An antibody Fv against a DUF5753 domain-containing protein

The starting design is an antibody Fv that lies across the strands of a DUF5753 domain-containing protein from the Terrabacteria group, with heavy-chain CDR3 also reaching a helix. Every structure and outcome here comes from computer prediction, and none has been measured. Residues are numbered sequentially along each chain.

Target, possibly one domain of the protein: MASLSSLFVAGPGGVMTDEVGVVTGDLELCTELSDDGKLSAAVRYEGAEEWYAVTGGSCVLADPRDHEQVHSLLLGILHRPDG

Starting design: VH: QVQLVQSGAEVKKPGASVKVSCKASGYTFTDYFIHWVRQAPGQGLEWMGYIRPLRGHTKYAQNFQDRVTMTRDTSISTAYMELSRLRSDDTAVYYCARWEIGPQTGNFLDYWGQGTTVTVSS VL: DIVMSQSPSSLSASVGDRVTITCKSSQSLTDKFNGKNYLAWYQQKPGKSPKLLIYWASDLESGVPDRFSGSGSGTDFTLTISSLQPEDFATYYCQQRNKGWTFGQGTKLEIK

The predicted pose of the binder on its target:
């Protein structure tokens, strides 16, 4: 089990989550890669205890070495200027 | 090489304002948060707040909320911290520091400016 | 708000000594979801700005000598210098960022 975490800002379109719908503003992204290669993404409000699953935010990685690149790609997409 | 270069020392009277600059080089300015931390003489480090250069969003420590303004100019890769209604206990060294957004060390303050001494005296 | 307490406030040691500095938080810095420890250690030499030593409680920043190590979880964290060198005399700060941004009060390490 590997975990990467980064603070980011979600633009006005926000991030859709399974538990509470759309969240915006100052957020933290966590991506976890399980031993069977499943990657899942969750976000929380900065400093909060509760994490929300990113809707549609999972996949299976053939190579665990790609975890960092996938995490960085998600940040680039989610940390967008408003549009 | 990553550098954060701050403006020079300031001497101010109580009630005045000070604006400290922090010019970044050696990296993409909008990819990192800029934090401001101060240190009174003989004291520890006190977090003041941060700015996110991409859109200029800020978050301030509660005890500075009504007196601090953090801004930036992305065209010259420079962050600013302005502290108003200065008191003698605002005498300190003021540091800017960056926080990477990426997954590696980007959750902690990896590069710091040289510090700017602000002295508030009658 | 998380309170950070360092121990000791100061200590004197000789070159070659093993030194241990502790940091205690009022709330757990271990996130239950991701298991990460939201704690860093910084070194500050007199007249200089702080320098990041250790992040995620135990990971060494690039260029930091391996005589430095960090450990701990929950509310209790330790910085260890295995064999003290002349350049290690400094003030050391722990910092949490799980809830807000809070520094410990510092531990000053002096020549004995």
């Amino acid at each position: 089990m590997a975990s990467l975490s980064s603070l980011f800002v979600a633009g006005p379109g926000g991030v859709m989550t399974d538990e509470v719908g759309v969240v915006t503003g100052d957020l933290e992204l966590c991506t976890e890669l399980s031993d069977d290669g499943k990657l899942s993404a969750a976000v929380r409000y900065e400093g909060a205890e509760e994490w929300y699953a990113v809707t549609g935010g999972s996949c299976v990685l053939a190579d665990p070495r790609d975890h960092e690149q996938v995490h960085s790609l998600l940040l680039g997409i989610l940390h967008r200027p408003d549009g | 090489q990553v550098q954060l270069v701050q403006s020079g020392a300031e001497v101010k009277k109580p009630g005045a304002s000070v604006k400290v600059s922090c010019k970044a080089s050696g990296y993409t300015f909008t990819d990192y948060f800029i934090h401001w931390v101060r240190q009174a003489p003989g004291q520890g480090l006190e977090w003041m707040g941060y700015i996110r250069p991409l859109r200029g969003h800020t978050k301030y420590a509660q005890n500075f909320q009504d007196r601090v303004t953090m801004t930036r100019d992305t065209s010259i890769s420079t962050a600013y911290m302005e502290l108003s209604r200065l008191r003698s206990d605002d005498t300190a060294v003021y540091y800017c520091a960056r926080w990477e957004i990426g997954p590696q060390t980007g959750n902690f303050l990896d590069y710091w400016g040289q510090g700017t001494t602000v002295t508030v005296s009658s | 708000d998380i309170v950070m307490s360092q121990s000791p406030s100061s200590l004197s040691a000789s070159v070659g000594d093993r030194v241990t500095i502790t940091c205690k938080s009022s709330q757990s810095l271990t996130d239950k979801f991701n298991g990460k420890n939201y704690l860093a250690w910084y070194q500050q030499k007199p007249g200089k700005s702080p320098k990041l030593l250790i992040y995620w409680a135990s990971d060494l920043e690039s260029g930091v000598p391996d005589r430095f190590s960090g450990s701990g979880s929950g509310t209790d964290f330790t910085l260890t210098i295995s064999s003290l060198q002349p350049e290690d005399f400094a003030t050391y700060y722990c910092q949490q960022r799980n809830k807000g941004w809070t520094f410990g009060q510092g531990t000053k390490l002096e020549i004995k």

The heavy-chain loops follow the target strand from Leu4 to Val9 and also reach target Glu46, Glu68, His71 and Asp82. The light-chain loops cover the beginning of that strand and a neighbouring target patch that includes Glu28, Cys30, Arg44 and Trp51. This design is the first lead, and each round is compared with the current lead.

Round 1. Q: Heavy-chain Asn107 hydrogen-bonds to the backbone of target Ser5. Does Asn107Ser leave the target bound more firmly in the prediction? A: No, far less firmly. The variant cannot be placed reliably on the target. Serine may be too short to stand in for the amide along this strand.

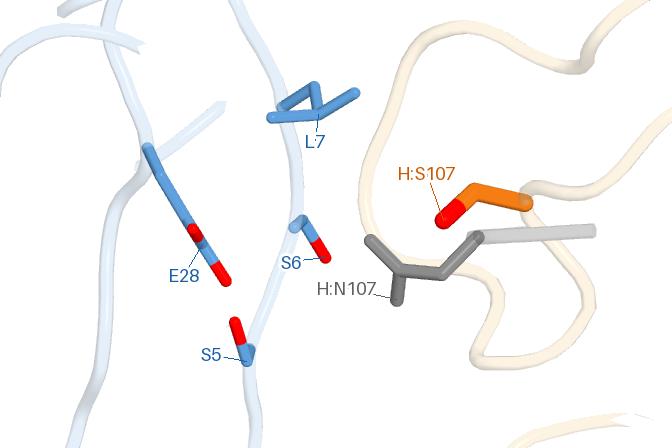
Heavy-chain Asn107Ser, with the old side chain gray, the new one orange, and target Ser5, Ser6, Leu7 and Glu28 blue. Throughout, dashed lines are the polar contacts of just the one model drawn; only those that persist from model to model count as bonds in the text.

Round 2. Q: Light-chain Asp31 forms a salt bridge with target Arg44, and both touches and hydrogen-bonds to target Trp51. Suppose Asp31Trp is introduced: what happens to binding? A: It is predicted to weaken greatly. No dependable pose emerges. A bulky, neutral indole cannot replace the charge pair and probably crowds the site.

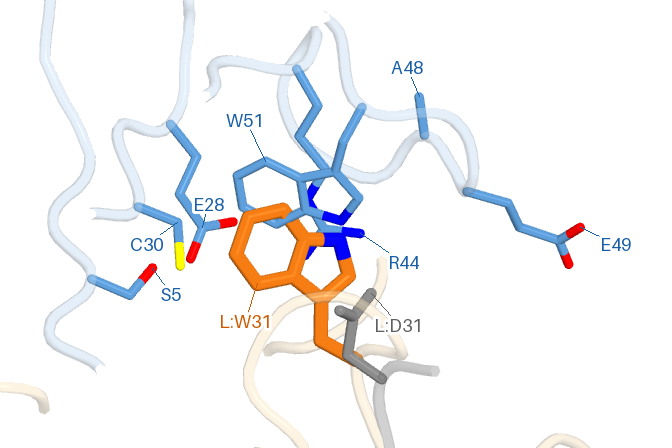
Light-chain Asp31Trp, laid onto the earlier design's pose, near target Glu28, Arg44 and Trp51.

Round 3. Q: Light-chain Tyr38 rests against target Glu28 and hydrogen-bonds to it. What does Tyr38Phe do to binding? A: Predicted binding decreases sharply. The binder's placement becomes uncertain. Since only the hydroxyl is removed, its bond to the carboxylate is probably important.

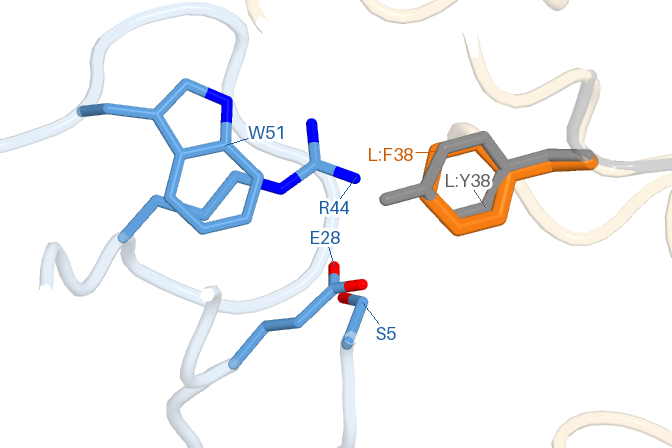
Light-chain Tyr38Phe, laid onto the earlier design's pose, near target Ser5, Glu28, Arg44 and Trp51.

Round 4. Q: Heavy-chain Trp99 lies against target Leu7. Does Trp99Met leave modelled binding better or worse? A: Far better, and this variant becomes the current lead. Methionine keeps the Leu7 contact, while heavy-chain Asn107 gives up its bond to the target Ser5 backbone. A slimmer, flexible hydrophobic side chain may let the loop settle more comfortably around the leucine.

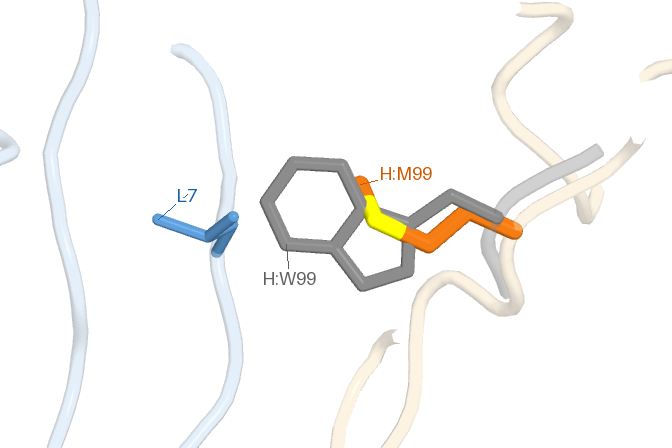
Heavy-chain Trp99Met beside target Leu7.

Round 5. Q: In the current lead, heavy-chain His57 touches target Val9 and Asp26 and hydrogen-bonds to the latter. True or false: His57Asp makes a weaker predicted binder. A: True, it is computed to be weaker. Aspartate keeps only the Val9 contact, perhaps because Asp26 repels it. New contacts elsewhere, including bonds from heavy-chain Arg52 and Arg55 to the target backbone, do not compensate.

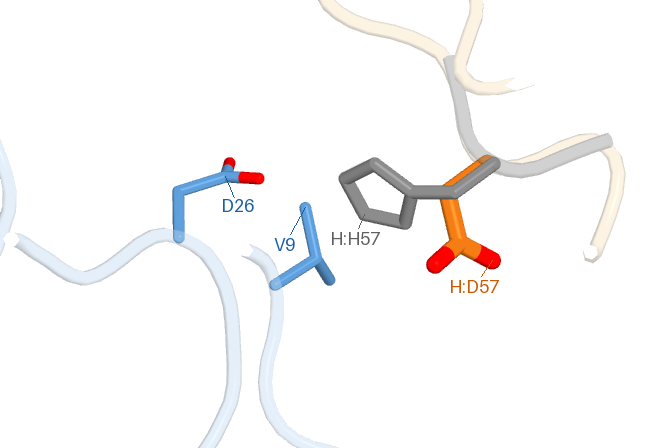
Heavy-chain His57Asp beside target Val9 and Asp26.

Round 6. Q: Heavy-chain Asn107 now sits against target Ser6 and hydrogen-bonds to the backbone of target Leu7. Tighter or looser predicted binding after Asn107Arg? A: Much looser. Arginine finds no lasting contact with the target. Together with the serine result, this suggests that the strand suits an amide of asparagine's length.

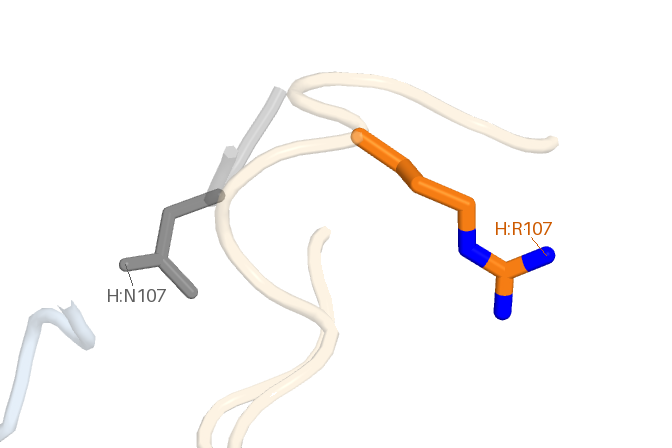
Heavy-chain Asn107Arg, with the previous binder laid onto the new pose.

Round 7. Q: Light-chain Trp56 leans on target Ser5. Is the target held more firmly after Trp56Ser? A: No, it is predicted to be held less firmly. Serine makes no consistent contact, and light-chain Lys36 loses touch with target Leu4, although heavy-chain Ile101 gains a backbone bond to target Ser6. The broad ring probably covers the strand in a way that a small side chain cannot.

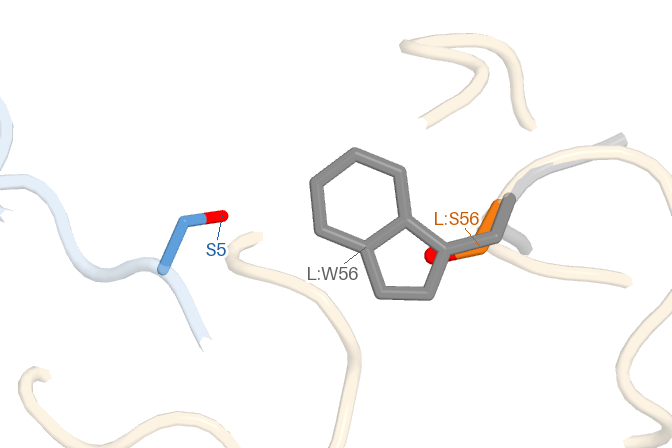
Light-chain Trp56Ser beside target Ser5.

Round 8. Q: Suppose the same ring over target Ser5 is replaced through light-chain Trp56Lys. How does binding respond? A: It is expected to weaken greatly. There is no trustworthy pose to inspect, but a flexible, charged chain seems a poor substitute for a flat aromatic surface.

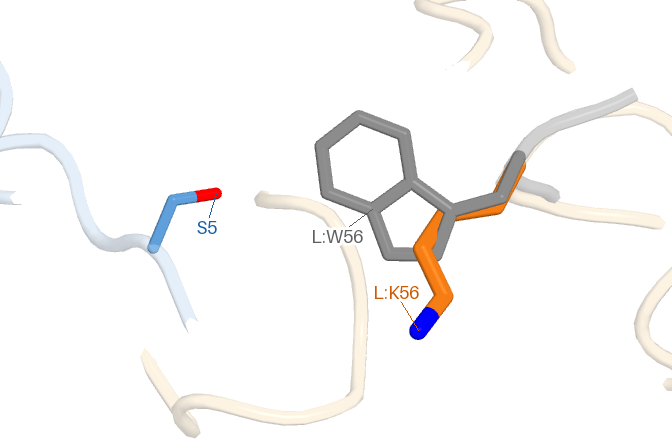
Light-chain Trp56Lys beside target Ser5.

Round 9. Q: Light-chain Tyr38Thr replaces the tyrosine that touches and hydrogen-bonds to target Glu28. What happens to binding? A: Computed binding falls steeply. The complex has no reliable arrangement. Threonine offers a hydroxyl, but presumably holds it too near the backbone to reach the glutamate.

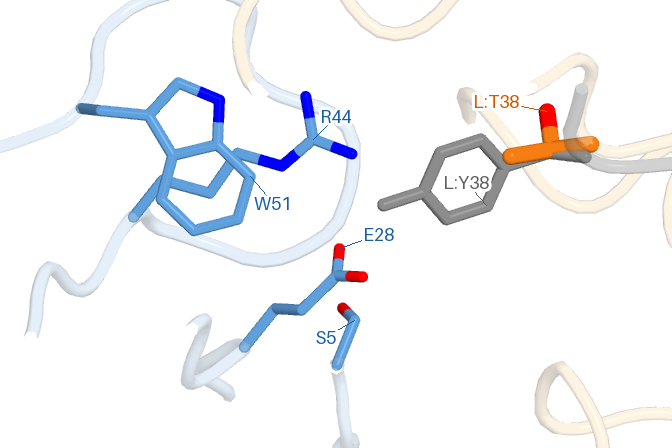
Light-chain Tyr38Thr near target Ser5, Glu28, Arg44 and Trp51.

Round 10. Q: Heavy-chain Arg52 contacts target Val9 and His79, with a hydrogen bond to the histidine. Is predicted binding better or worse with Arg52Val? A: Better, and the swap joins heavy-chain Met99 in the current lead. Valine only grazes those two residues. Heavy-chain Leu54 gains contact with target Pro81, while heavy-chain Phe33 leaves target Val9. A smaller side chain may let the loop reseat, though the contacts do not clearly explain the gain.

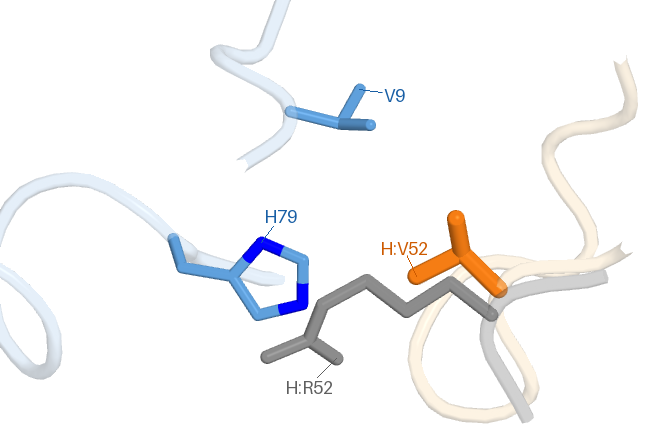
Heavy-chain Arg52Val beside target Val9 and His79.

Round 11. Q: Light-chain Tyr38 still touches and hydrogen-bonds to target Glu28. True or false: Tyr38Glu weakens modelled binding. A: True, and by a large margin. The new glutamate forms a salt bridge with target Arg44 but puts a negative charge beside Glu28, and light-chain Lys36 loses its hold on target Ser3 and Leu4. Trading a hydrogen bond for repulsion likely outweighs the new bridge.

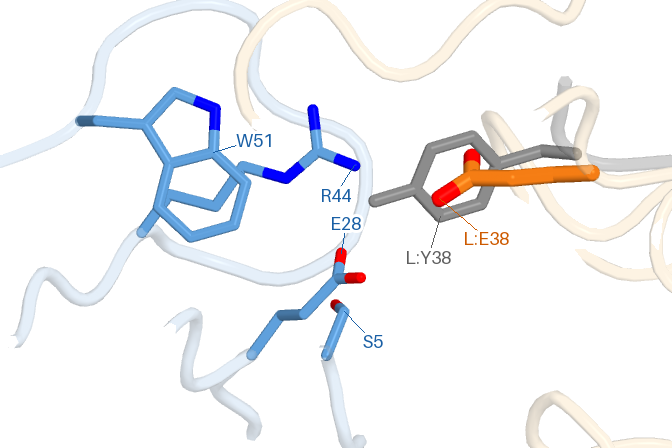
Light-chain Tyr38Glu near target Ser5, Glu28, Arg44 and Trp51.

Round 12. Q: Heavy-chain His57 spans target Val9 and Asp26, hydrogen-bonding to the aspartate. Tighter or looser after His57Asn? A: Looser, by prediction. Asparagine keeps the bond but not the close packing. Hydrogen bonds also disappear between heavy-chain Tyr50 and target Glu46, and between light-chain Asn98 and target Arg44. The ring's shape appears to matter alongside its polarity.

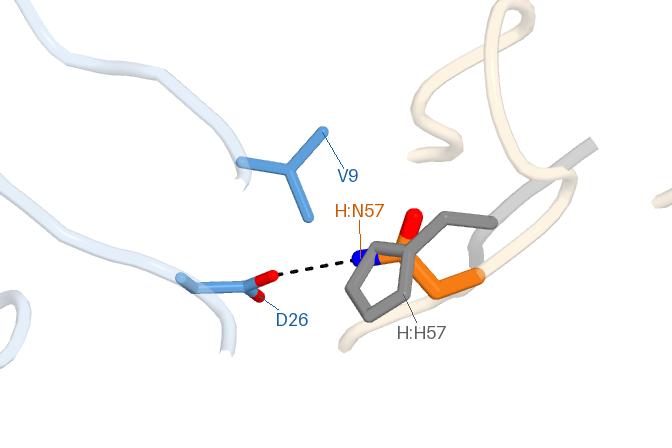
Heavy-chain His57Asn beside target Val9 and Asp26.

Round 13. Q: Light-chain Phe33 nestles against target Cys30, Ala42 and Trp51. Does Phe33Gly give a firmer hold than the current lead? A: No, the predicted hold is less firm. Glycine only brushes target Glu32 and Trp51, and heavy-chain Arg55 loses its salt bridge with target Asp82. Uncovering the hydrophobic patch is the likely cost.

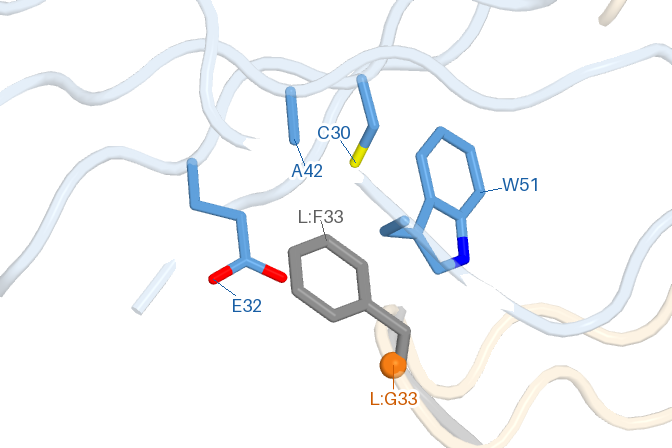
Light-chain Phe33Gly near target Cys30, Glu32, Ala42 and Trp51.

Round 14. Q: Suppose heavy-chain His57Arg replaces the histidine that touches target Val9 and bonds to target Asp26. What becomes of binding? A: It is predicted to weaken. Arginine touches target Val9, Gly25 and Asp26 and forms a salt bridge with the last, while heavy-chain Val52 gains contact with Val9. These favorable-looking contacts do not explain the loss; the compact histidine ring may simply fit better.

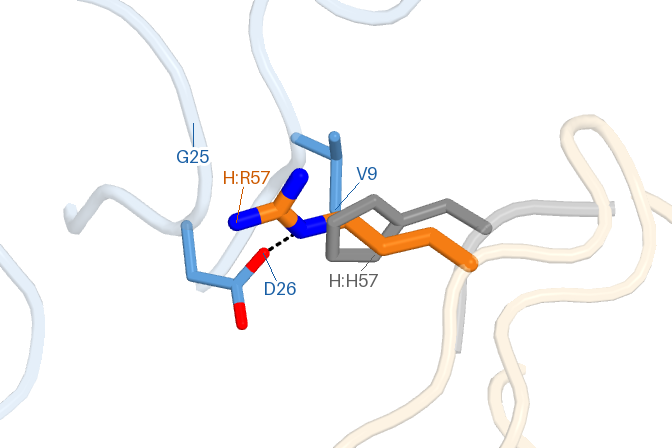
Heavy-chain His57Arg beside target Val9, Gly25 and Asp26.

Round 15. Q: Heavy-chain Arg55 lies on target Pro81 and forms a salt bridge with target Asp82. What happens with Arg55Ile? A: Predicted binding roughly stays put, and the swap is not kept. Isoleucine touches target Val9 and Pro81, while heavy-chain Leu54 loses its Pro81 contact. New hydrophobic contact may offset the missing bridge, or the bridge may contribute little.

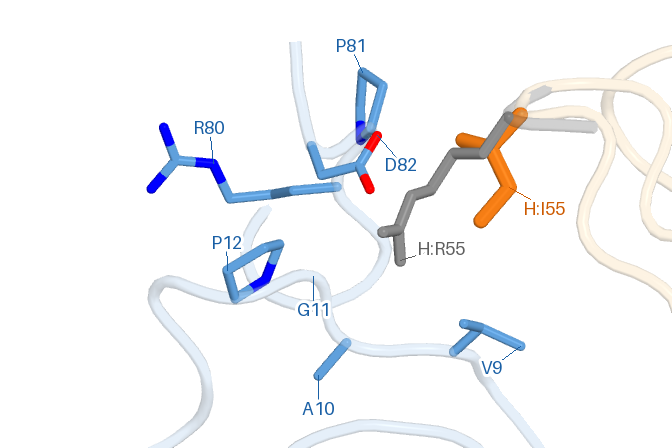
Heavy-chain Arg55Ile near target Val9, Pro81 and Asp82.

Round 16. Q: Heavy-chain Arg55Glu reverses the charge of the residue that meets target Pro81 and Asp82. Better or worse? A: Neither; computed binding looks about equal, and the current lead stands. Glutamate also touches target Val9 and Pro81, while target Leu7 gains contact with heavy-chain Phe33 and loses packing with heavy-chain Asn107. Tolerance of either charge suggests that the Asp82 bridge matters little.

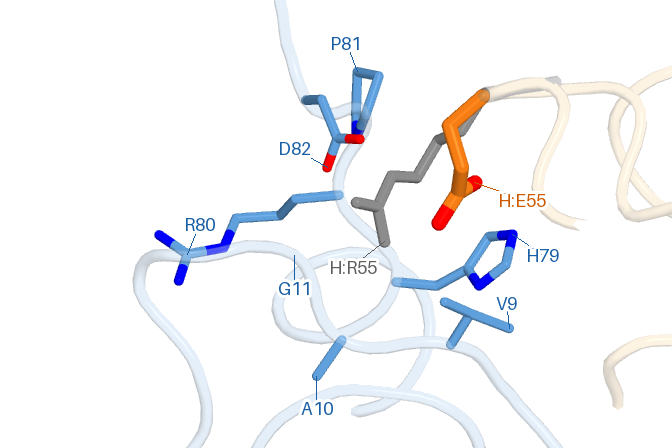
Heavy-chain Arg55Glu near target Val9, His79, Pro81 and Asp82.

Round 17. Q: Light-chain Tyr38Phe is now made in the current lead, where the tyrosine touches and hydrogen-bonds to target Glu28. True or false: predicted binding weakens. A: True, it weakens greatly. Phenylalanine still rests against Glu28 but cannot hydrogen-bond to it, and heavy-chain Lys59 gains packing against target Glu46. With the ring contact preserved, the missing hydroxyl is the likeliest cause.

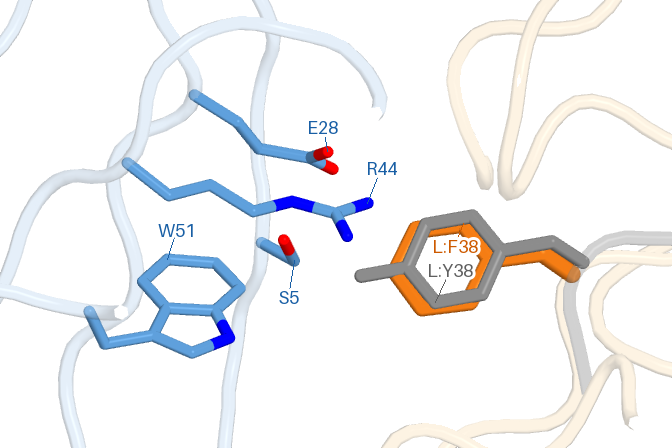
Light-chain Tyr38Phe near target Ser5, Glu28, Arg44 and Trp51.

Round 18. Q: The backbone of heavy-chain Gly102 hydrogen-bonds to target Ser6. Tighter or looser modelled binding after Gly102Ala? A: Neither, really, so glycine stays. Alanine keeps the bond, and heavy-chain Gln104 gains packing against target Glu68. A bond made through the backbone apparently tolerates an added methyl group here.

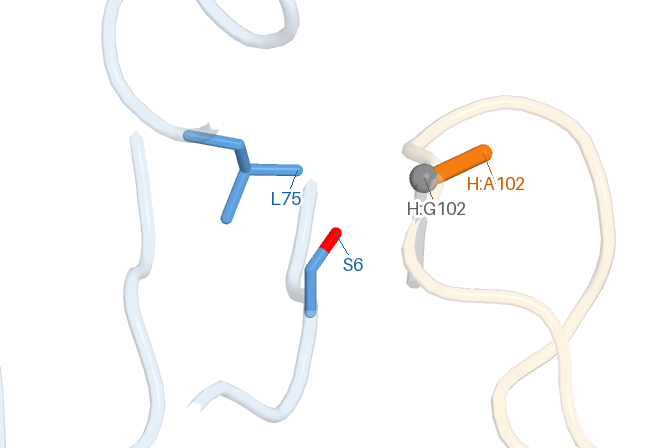
Heavy-chain Gly102Ala beside target Ser6 and Leu75.

The best design of the series carries heavy-chain Trp99Met and Arg52Val with an unchanged light chain. It is predicted to bind far better than the start, and its interface is modelled with confidence.

Final design: VH: QVQLVQSGAEVKKPGASVKVSCKASGYTFTDYFIHWVRQAPGQGLEWMGYIVPLRGHTKYAQNFQDRVTMTRDTSISTAYMELSRLRSDDTAVYYCARMEIGPQTGNFLDYWGQGTTVTVSS VL: DIVMSQSPSSLSASVGDRVTITCKSSQSLTDKFNGKNYLAWYQQKPGKSPKLLIYWASDLESGVPDRFSGSGSGTDFTLTISSLQPEDFATYYCQQRNKGWTFGQGTKLEIK

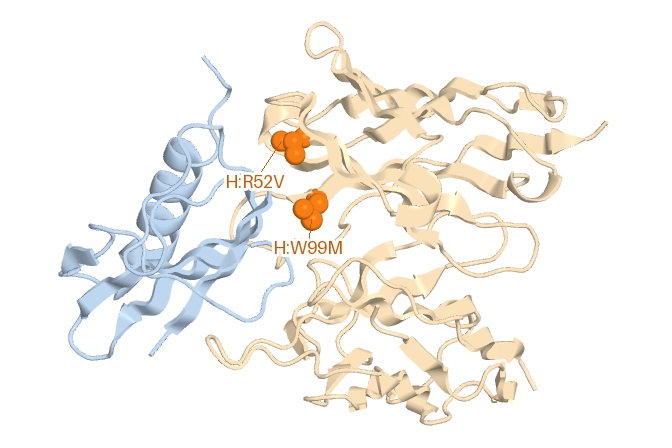
The whole final complex, with the target pale blue, the binder pale orange, and the side chains from heavy-chain Trp99Met and Arg52Val as orange spheres.

On the light-chain side, the predictions favor closely matched chemistry. Light-chain position 38 calls for tyrosine, whose hydroxyl reaches target Glu28, and position 31 for a small acid facing target Arg44 and Trp51. Aromatic rings are preferred at light-chain position 33, over the target's Cys30, Ala42 and Trp51 patch, and at position 56, over target Ser5.

On the heavy-chain side, they favor asparagine at 107 along the target's strand backbone and histidine at 57 between target Val9 and Asp26. Flexible methionine is preferred to tryptophan at heavy-chain position 99, against target Leu7, and small valine to arginine at 52. Heavy-chain position 55 accepts isoleucine or glutamate, and 102 accepts alanine.

The predictions argue against placing acids beside target Glu28 or Asp26, stripping away the light-chain rings, adding bulk at light-chain position 31, or shortening or lengthening heavy-chain Asn107. They also caution against judging a swap by a new salt bridge, which can accompany weaker predicted binding.